The target is a bacterial DsrE family protein.

Target sequence: MKADLVAIVIRDPNNYWEGLRSGLGLGLEMIGAHVFVLGEVNMPEDRVEGYKENLEFLKDELEGNHYTDTQVNVDKWGFFEHMSVEDMAKKLPEYDVVIPF

Starting nanobody, numbered sequentially like the target: EVQLLESGGGEVQPGGSLRLSCAASGFTSSIDLMSWYRQAPGKQREWVSIINRRGKTKYAESVKGRFTISRDNAKNTLYLQMSSLRAEDTAVYYCARVVLKLDDDDYPGLYKYWGQGTLVTVKP

Structure prediction before any mutation:
């Protein structure tokens, strides 16, 4: 499969970690992996610092951007960028593959 | 135990060349990404180039066309071939390795390891 840009769409926040783990693996293969999260994420407190550093690295160095339709995620965690569901729908056709979770 | 050791730094004239090496030991992961970073005096550390285990590369715009990253997986060694060096390339250069740990039930994710750095000085 030839894929240069992949979207990971997390529609169930209970599957957030599984979606994120897939994005991390794709990032290390140097495939552009963008994560789109619908709904509020519950991230374990003891993992926050490590994941924040990892996600900032992927965003800054490997174009591993994180988007969410939920402002609470942006306010609470800081590594999400807000994007309305309508704007997500306009952006998703730019990706070679879209993987739902 | 993961260890990264850089070498090959030194003084060079503008337009000159240097080859940096990074010897890696204690590696057990099969999924990784290795990179060079640099830090000039008084500035933030910045990435320079990245290579994954399959040889796919990416470069910072400021070094594209002048620097070539490579790795020898059999020798566990990372290289940076630098050419057409300029004064703004003066910095301490750091080797880094990012590994994806999948078998850690409590804390899976990316782990970053750093070398000690090697100084590159470009003189007039």
């Amino acid at each position: 499969m030839k894929a240069d840009l992949v979207a990971i769409v997390i529609r169930d926040p209970n599957n957030y970690w599984e979606g994120l783990r897939s994005g991390l693996g794709l990032g290390l293969e140097m495939i552009g992996a963008h994560v789109f999260v619908l709904g509020e994420v519950n991230m374990p407190e003891d993992r926050v610092e490590g994941y924040k550093e990892n996600l900032e690295f992927l965003k800054d160095e490997l174009e591993g951007n994180h988007y969410t339709d939920t402002q609470v995620n942006v306010d609470k965690w800081g590594f999400f960028e807000h994007m309305s569901v309508e704007d997500m729908a306009k952006k998703l056709p730019e990706y070679d593959v879209v993987i739902p979770f | 135990e993961v260890q990264l050791l850089e070498s090959g730094g030194g003084e060079v004239q503008p337009g000159g060349s240097l080859r940096l090496s990074c010897a890696a030991s204690g590696f057990t992961s099969s999924i990784d990404l290795m990179s060079w970073y640099r830090q000039a005096p008084g500035k933030q550390r910045e990435w320079v180039s990245i290579i994954n285990r399959r040889g796919k590369t990416k470069y910072a715009e400021s070094v594209k066309g002048r620097f070539t990253i490579s790795r020898d997986n059999a020798k566990n060694t990372l290289y940076l071939q630098m050419s057409s060096l300029r004064a703004e390339d003066t910095a301490v250069y750091y080797c880094a390795r990012v590994v994806l740990k999948l078998d850690d039930d409590d804390y899976p994710g990316l782990y970053k390891y750093w070398g000690q750095g090697t100084l590159v000085t470009v003189k007039p």

All structures and binding effects described here are computed predictions, and none has been measured.

The first variant, L100F/L110K, has a negative predicted effect, so the starting design remains the reference. Both leucines sit in the binder's CDR3 and rest on the target's Leu24. Leu110 also contacts target Leu28 and Asn54, with a backbone hydrogen bond to the latter. The variant has no reliable pose, but a lysine charge against those leucines is a plausible cost, as is the bulk of phenylalanine.

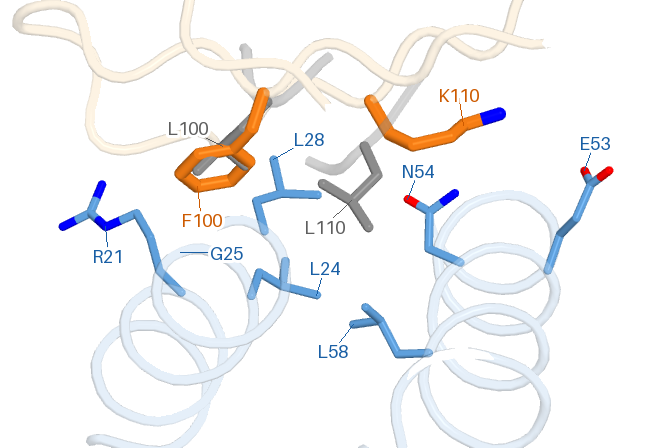
L110K and L100F laid onto the reference pose near target Leu24, Leu28 and Asn54, with old side chains gray, new ones orange and target residues blue. The close-ups each come from a single predicted structure, whose polar contacts are dashed; some don't hold up in repeat predictions, and the text doesn't count them.

For N52R/K56A, in CDR2, the predicted effect is positive, and this becomes the reference. Arg52 keeps the hydrogen bond that asparagine made to the backbone of target Glu29, still touches Met30, and adds packing and a salt bridge with Glu29. Ala56 gives up lysine's hydrogen bond to the Met30 backbone and most of its packing there. Elsewhere, the binder's Val98 reaches target Leu28, and its Asp103 and Asp105 pair with target Arg47. The new contacts may outweigh what is lost at position 56.

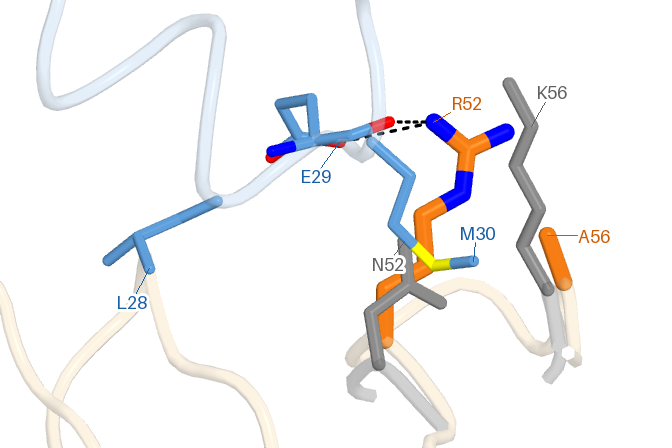
N52R and K56A beside target Leu28, Glu29 and Met30.

D32V/L100G has a strongly negative predicted effect. In the reference, Asp32 of CDR1 only grazes target Leu28, while Leu100 lies against target Leu24. Glycine removes that hydrophobic side chain and may loosen CDR3. This seems the likelier cause, although the variant cannot be placed with confidence and the valine may contribute.

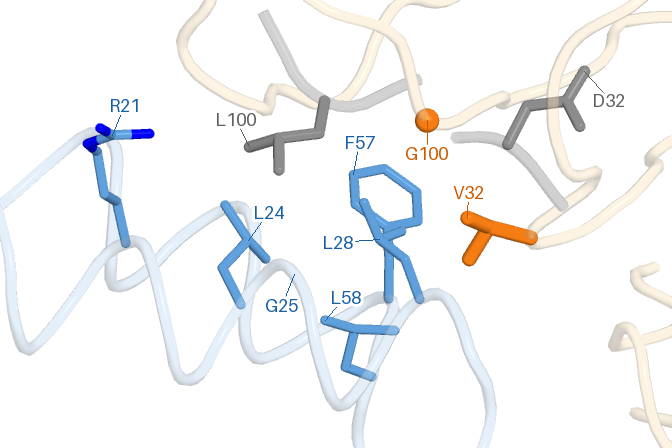
L100G and D32V with target Arg21, Leu24, Gly25 and Leu28.

With I31L/Y107F/P108G, the predicted effect is strongly negative. Ile31 of CDR1 normally contacts target Leu28. In CDR3, Tyr107 lies against target Trp17, Pro44 and Arg47, while Pro108 fits against Trp17, Leu20 and Arg21 and makes a backbone hydrogen bond to target Tyr51. No dependable pose emerges. Two of the changes are conservative, so suspicion falls mainly on replacing a rigid, well-packed proline with flexible glycine, though that change is not isolated.

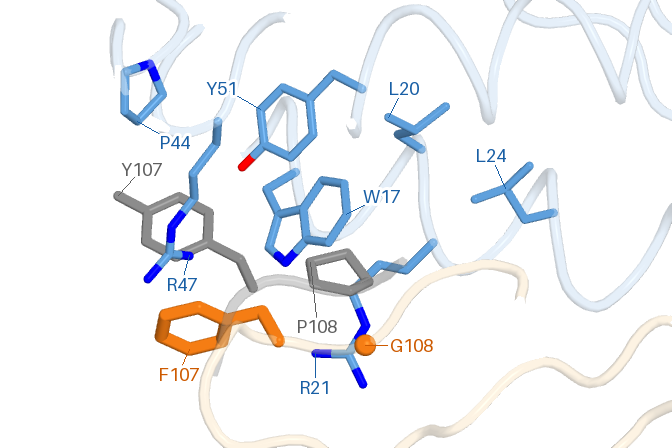
Y107F and P108G among target Trp17, Leu20, Pro44, Arg47 and Tyr51.

R52W/D103W produces a large negative predicted effect. The binder's Arg52 and Asp103 form salt bridges with target Glu29 and Arg47, respectively, and tryptophan can replace neither interaction. The new contacts are uncertain, but losing both charge pairs while making room for two large rings could explain the result.

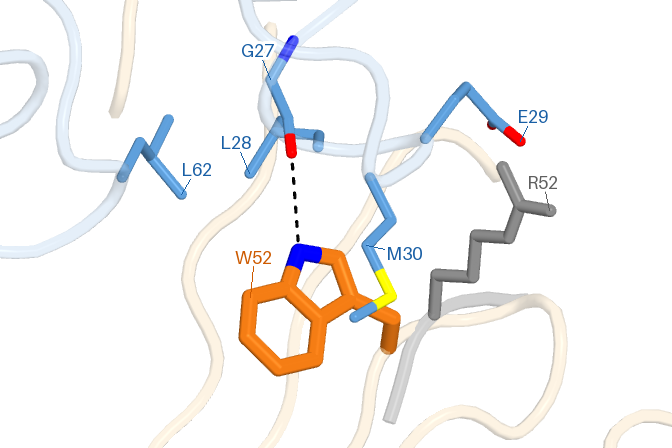
R52W near target Leu28, Glu29, Met30 and Leu62.

The predicted effect of A56K/V98I/K112F is positive, and all three changes pass into the reference. The restored Lys56 again lies along target Met30 and hydrogen bonds to its backbone. In CDR3, Ile98 keeps valine's contacts with target Leu28 and Phe57 using a slightly larger side chain, and Phe112 settles against Phe57, which lysine hardly reached. The binder's Lys58 also gains a hydrogen bond to the backbone of target Glu61. Fuller hydrophobic cover of Phe57 probably helps, but its share cannot be separated from that of Lys56.

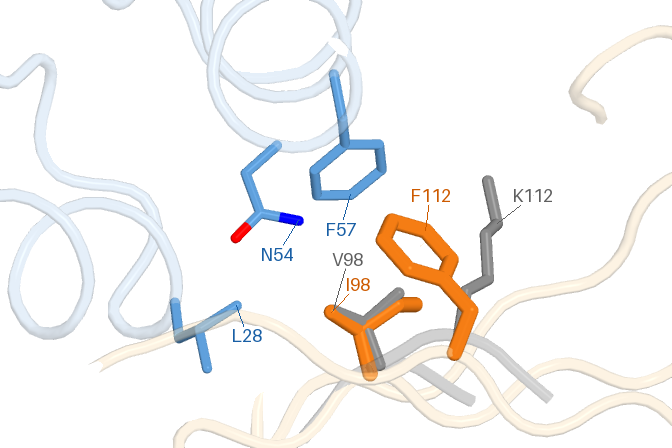
V98I and K112F with target Leu28, Asn54 and Phe57.

Next comes I98F/D103E/Y107D, whose predicted effect is strongly negative. Without a trustworthy pose, the explanation rests on the old contacts. Phenylalanine may be too large where Ile98 meets target Leu28 and Phe57, and aspartate cannot supply the broad surface that Tyr107 lays against target Trp17, Pro44 and Arg47. Glu103 retains the charge that pairs with Arg47, although at a longer reach.

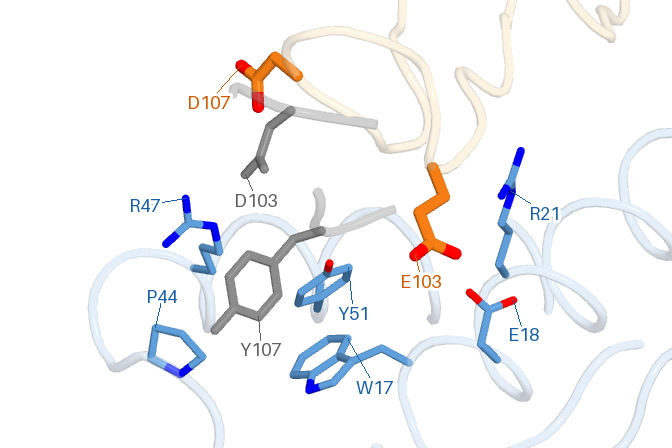
Y107D and D103E laid onto the reference pose near target Trp17, Pro44 and Arg47.

I98E/L102Y/P108F has a large negative effect in the prediction, and its placement is unresolved. Glutamate brings a charge to where Ile98 met the nonpolar Leu28 and Phe57 of the target. Tyrosine replaces a leucine resting on target Arg21, and phenylalanine replaces the compact proline nestled against target Trp17, Leu20, Arg21 and Leu24. Charge burial and crowding are both reasonable suspects.

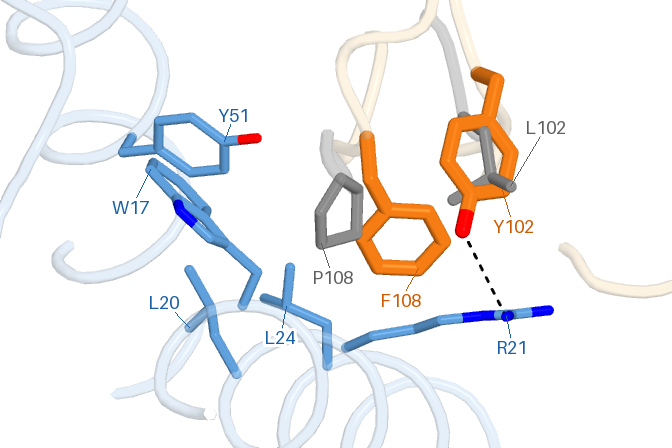
P108F and L102Y beside target Trp17, Leu20, Arg21 and Leu24.

For L33W/P108W, the predicted effect is strongly negative. Leu33 of CDR1 is already surrounded by target Leu28, Met30, Phe57 and Leu62, and Pro108 sits closely against the helix carrying target Trp17. The model gives no firm pose, but tryptophan may simply be too big for one or both sites, however well its hydrophobicity suits them.

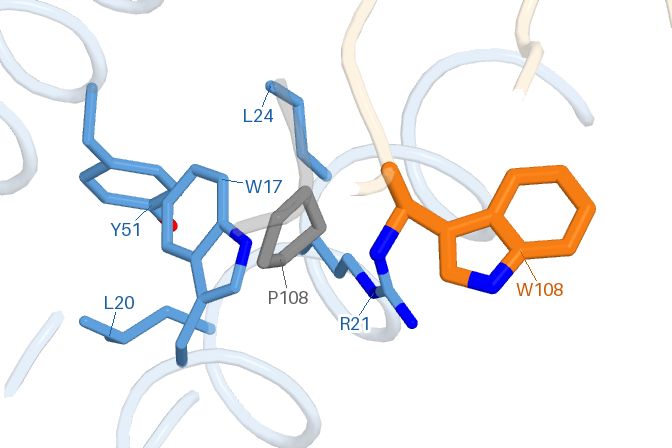
P108W with target Trp17, Leu20, Arg21, Leu24 and Tyr51.

L100H/Y107R gives a negative predicted effect. His100 touches more than leucine did, adding target Arg21, Gly25 and Leu28 to Leu24 and hydrogen bonding to the Arg21 backbone. Arg107 keeps tyrosine's contacts with target Trp17 and Pro44 but loses Arg47. The binder's Asp105 also loses its salt bridge to Arg47, although the backbone of Pro108 gains a hydrogen bond to that residue. Repulsion between the arginines at binder position 107 and target position 47 may outweigh the added contacts.

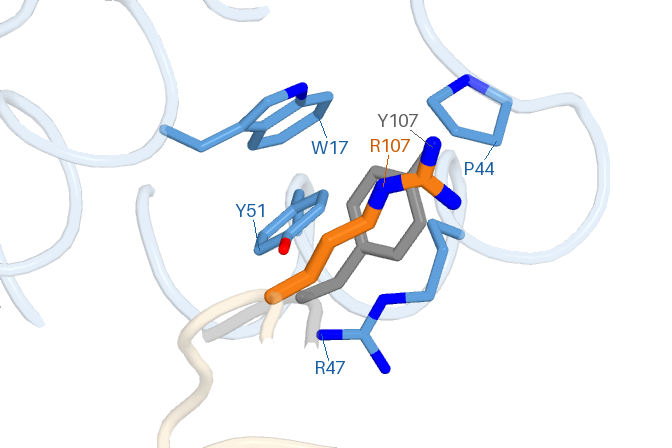
Y107R near target Trp17, Pro44, Arg47 and Tyr51.

With I98V/F112D, the predicted effect is negative and large. Both original side chains contact target Phe57, and the variant has no convincing pose. Valine was compatible with this interface in earlier designs, which points toward Asp112: it removes an aromatic partner for Phe57 and puts a carboxylate in its place.

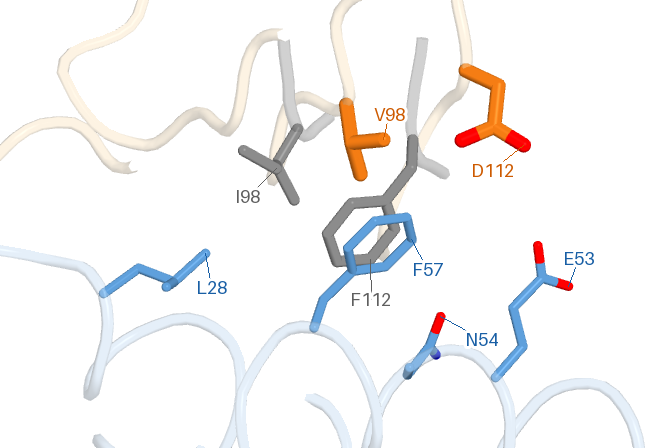
I98V and F112D with target Leu28, Glu53, Asn54 and Phe57.

R52S/L102D has a positive predicted effect and becomes the reference. Ser52 still touches target Glu29 and Met30 but gives up arginine's salt bridge and hydrogen bond. Asp102 turns a simple packing contact with target Arg21 into a salt bridge. In addition, binder Ile50 reaches Met30, and the backbone of binder Asp106 hydrogen bonds to Arg21. Matching the charge of Arg21 is an attractive explanation, though the smaller serine may also let CDR2 settle differently.

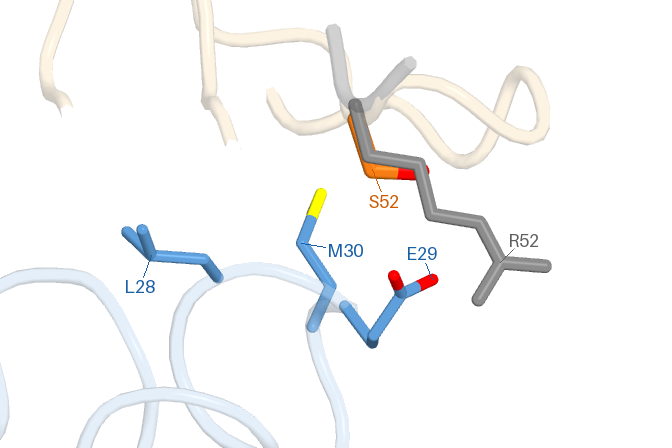
R52S beside target Leu28, Glu29 and Met30.

The predicted effect of S52F/L110I is strongly negative, with no secure pose to inspect. Leu110 in the reference contacts target Leu24, Leu28, Asn54, Phe57 and Leu58, and isoleucine, which branches closer to the backbone, may fit that pocket poorly. Phenylalanine could also be awkward where Ser52 meets target Glu29 and Met30. Asparagine, arginine and serine are all accommodated there, so a rigid aromatic ring may be more troublesome than length.

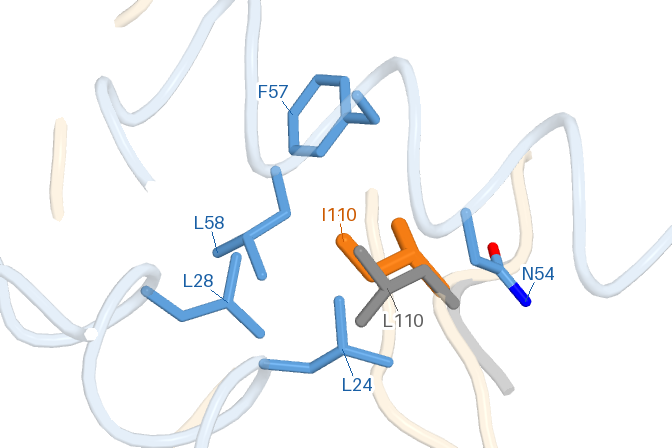
L110I among target Leu24, Leu28, Asn54, Phe57 and Leu58.

V99P/G109A, within CDR3, has a negative predicted effect. Before and after, position 99 only brushes target Leu28, and position 109 only brushes target Leu24, Tyr51 and Asn54, so the local contacts do not explain it. Binder Ile98 loses its packing with Leu28 while binder Lys58 gains contact with target Met30, which suggests that the more restricted backbone shifts the fit.

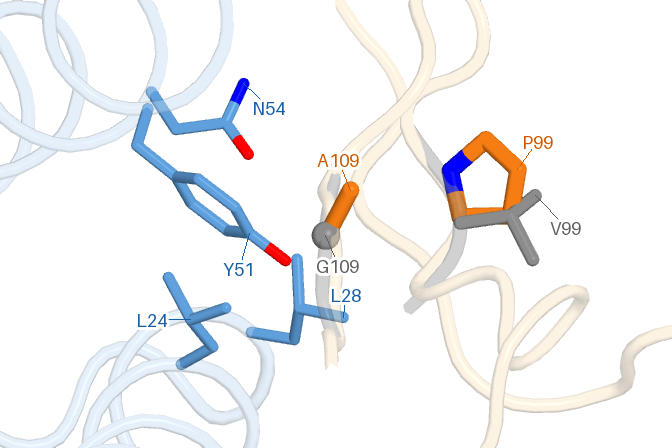
G109A and V99P near target Leu24, Leu28, Tyr51 and Asn54.

For I31F/L100W/Y107M, the prediction shows a large negative effect. Phe31 loses isoleucine's hold on target Leu28 and finds no consistent partner. Trp100 spreads from target Leu24 onto Arg21 and Leu28, and Met107 keeps target Arg47 but trades Trp17 and Pro44 for Gly50 and Tyr51. The binder's Tyr37 and Ile50 gain target Glu61 and Phe57, while its Leu33, Ser52 and Ile98 lose Leu62, Glu29 and Leu28, respectively. The interface appears to rearrange into a less favorable fit.

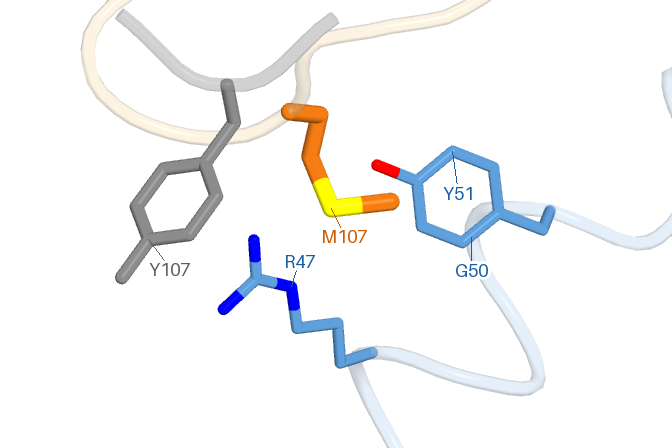
Y107M with target Arg47, Gly50 and Tyr51, the old binder laid onto the new pose.

L33W/P108E carries a strongly negative predicted effect and cannot be reliably positioned. Tryptophan again may crowd the site where Leu33 meets target Leu28, Phe57 and Leu62. Glutamate at 108 could in principle pair with target Arg21, but it sacrifices the proline ring and brings a charge beside target Trp17 and Leu20. Either change could be responsible.

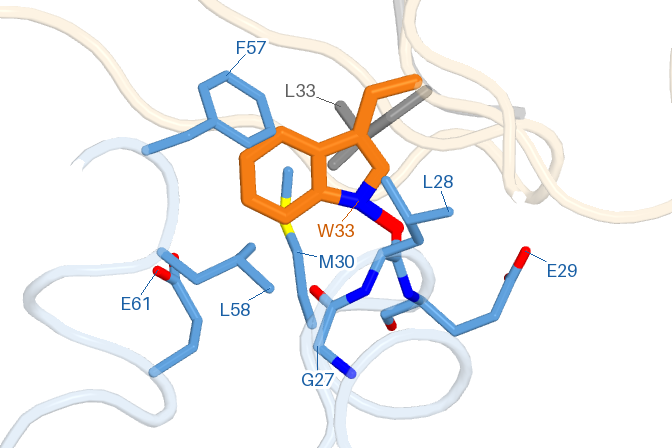
L33W near target Leu28, Met30, Phe57 and Leu58.

The best design is the reference established by R52S/L102D. It differs from the start by N52S/V98I/L102D/K112F, and the combined predicted effect is strongly positive.

Final sequence: EVQLLESGGGEVQPGGSLRLSCAASGFTSSIDLMSWYRQAPGKQREWVSIISRRGKTKYAESVKGRFTISRDNAKNTLYLQMSSLRAEDTAVYYCARIVLKDDDDDYPGLYFYWGQGTLVTVKP

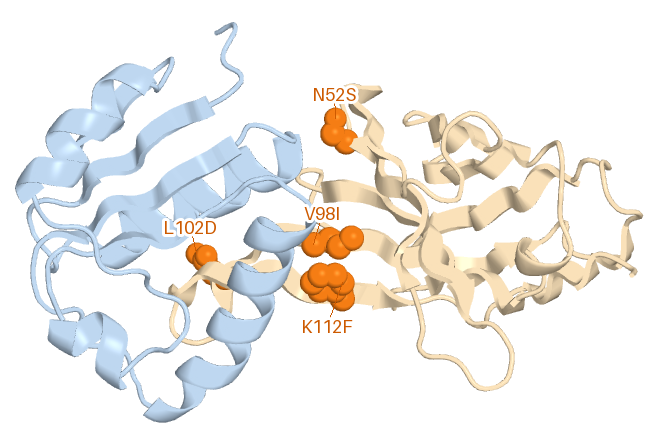
The final complex, with the target pale blue, the binder pale orange and the side chains that differ from the start as orange spheres.

Against this target, the predictions favor a closely fitted hydrophobic center. The binder's Ile31, Leu33, Ile98, Leu100 and Leu110 supply medium-sized aliphatic side chains to the patch around target Leu24, Leu28 and Phe57, and Phe112 adds an aromatic partner for Phe57. Binder Tyr107 and Pro108 provide a broad ring and a compact, rigid one against target Trp17.

Around that center, the favored design matches charges: aspartate at 102 for target Arg21, aspartates at 103 and 105 for Arg47, and arginine at 54 for Glu29. Lysines at 56 and 58 hydrogen bond to the target backbone, and a small polar residue suffices at 52.

The predictions disfavor variants with bulky aromatics at 33, 52, 98, 100 or 108, charges at 98, 107, 108 or 110, aspartate at 112, or glycine and proline swaps in CDR3. Because every variant combines changes, these preferences for individual positions remain inferences.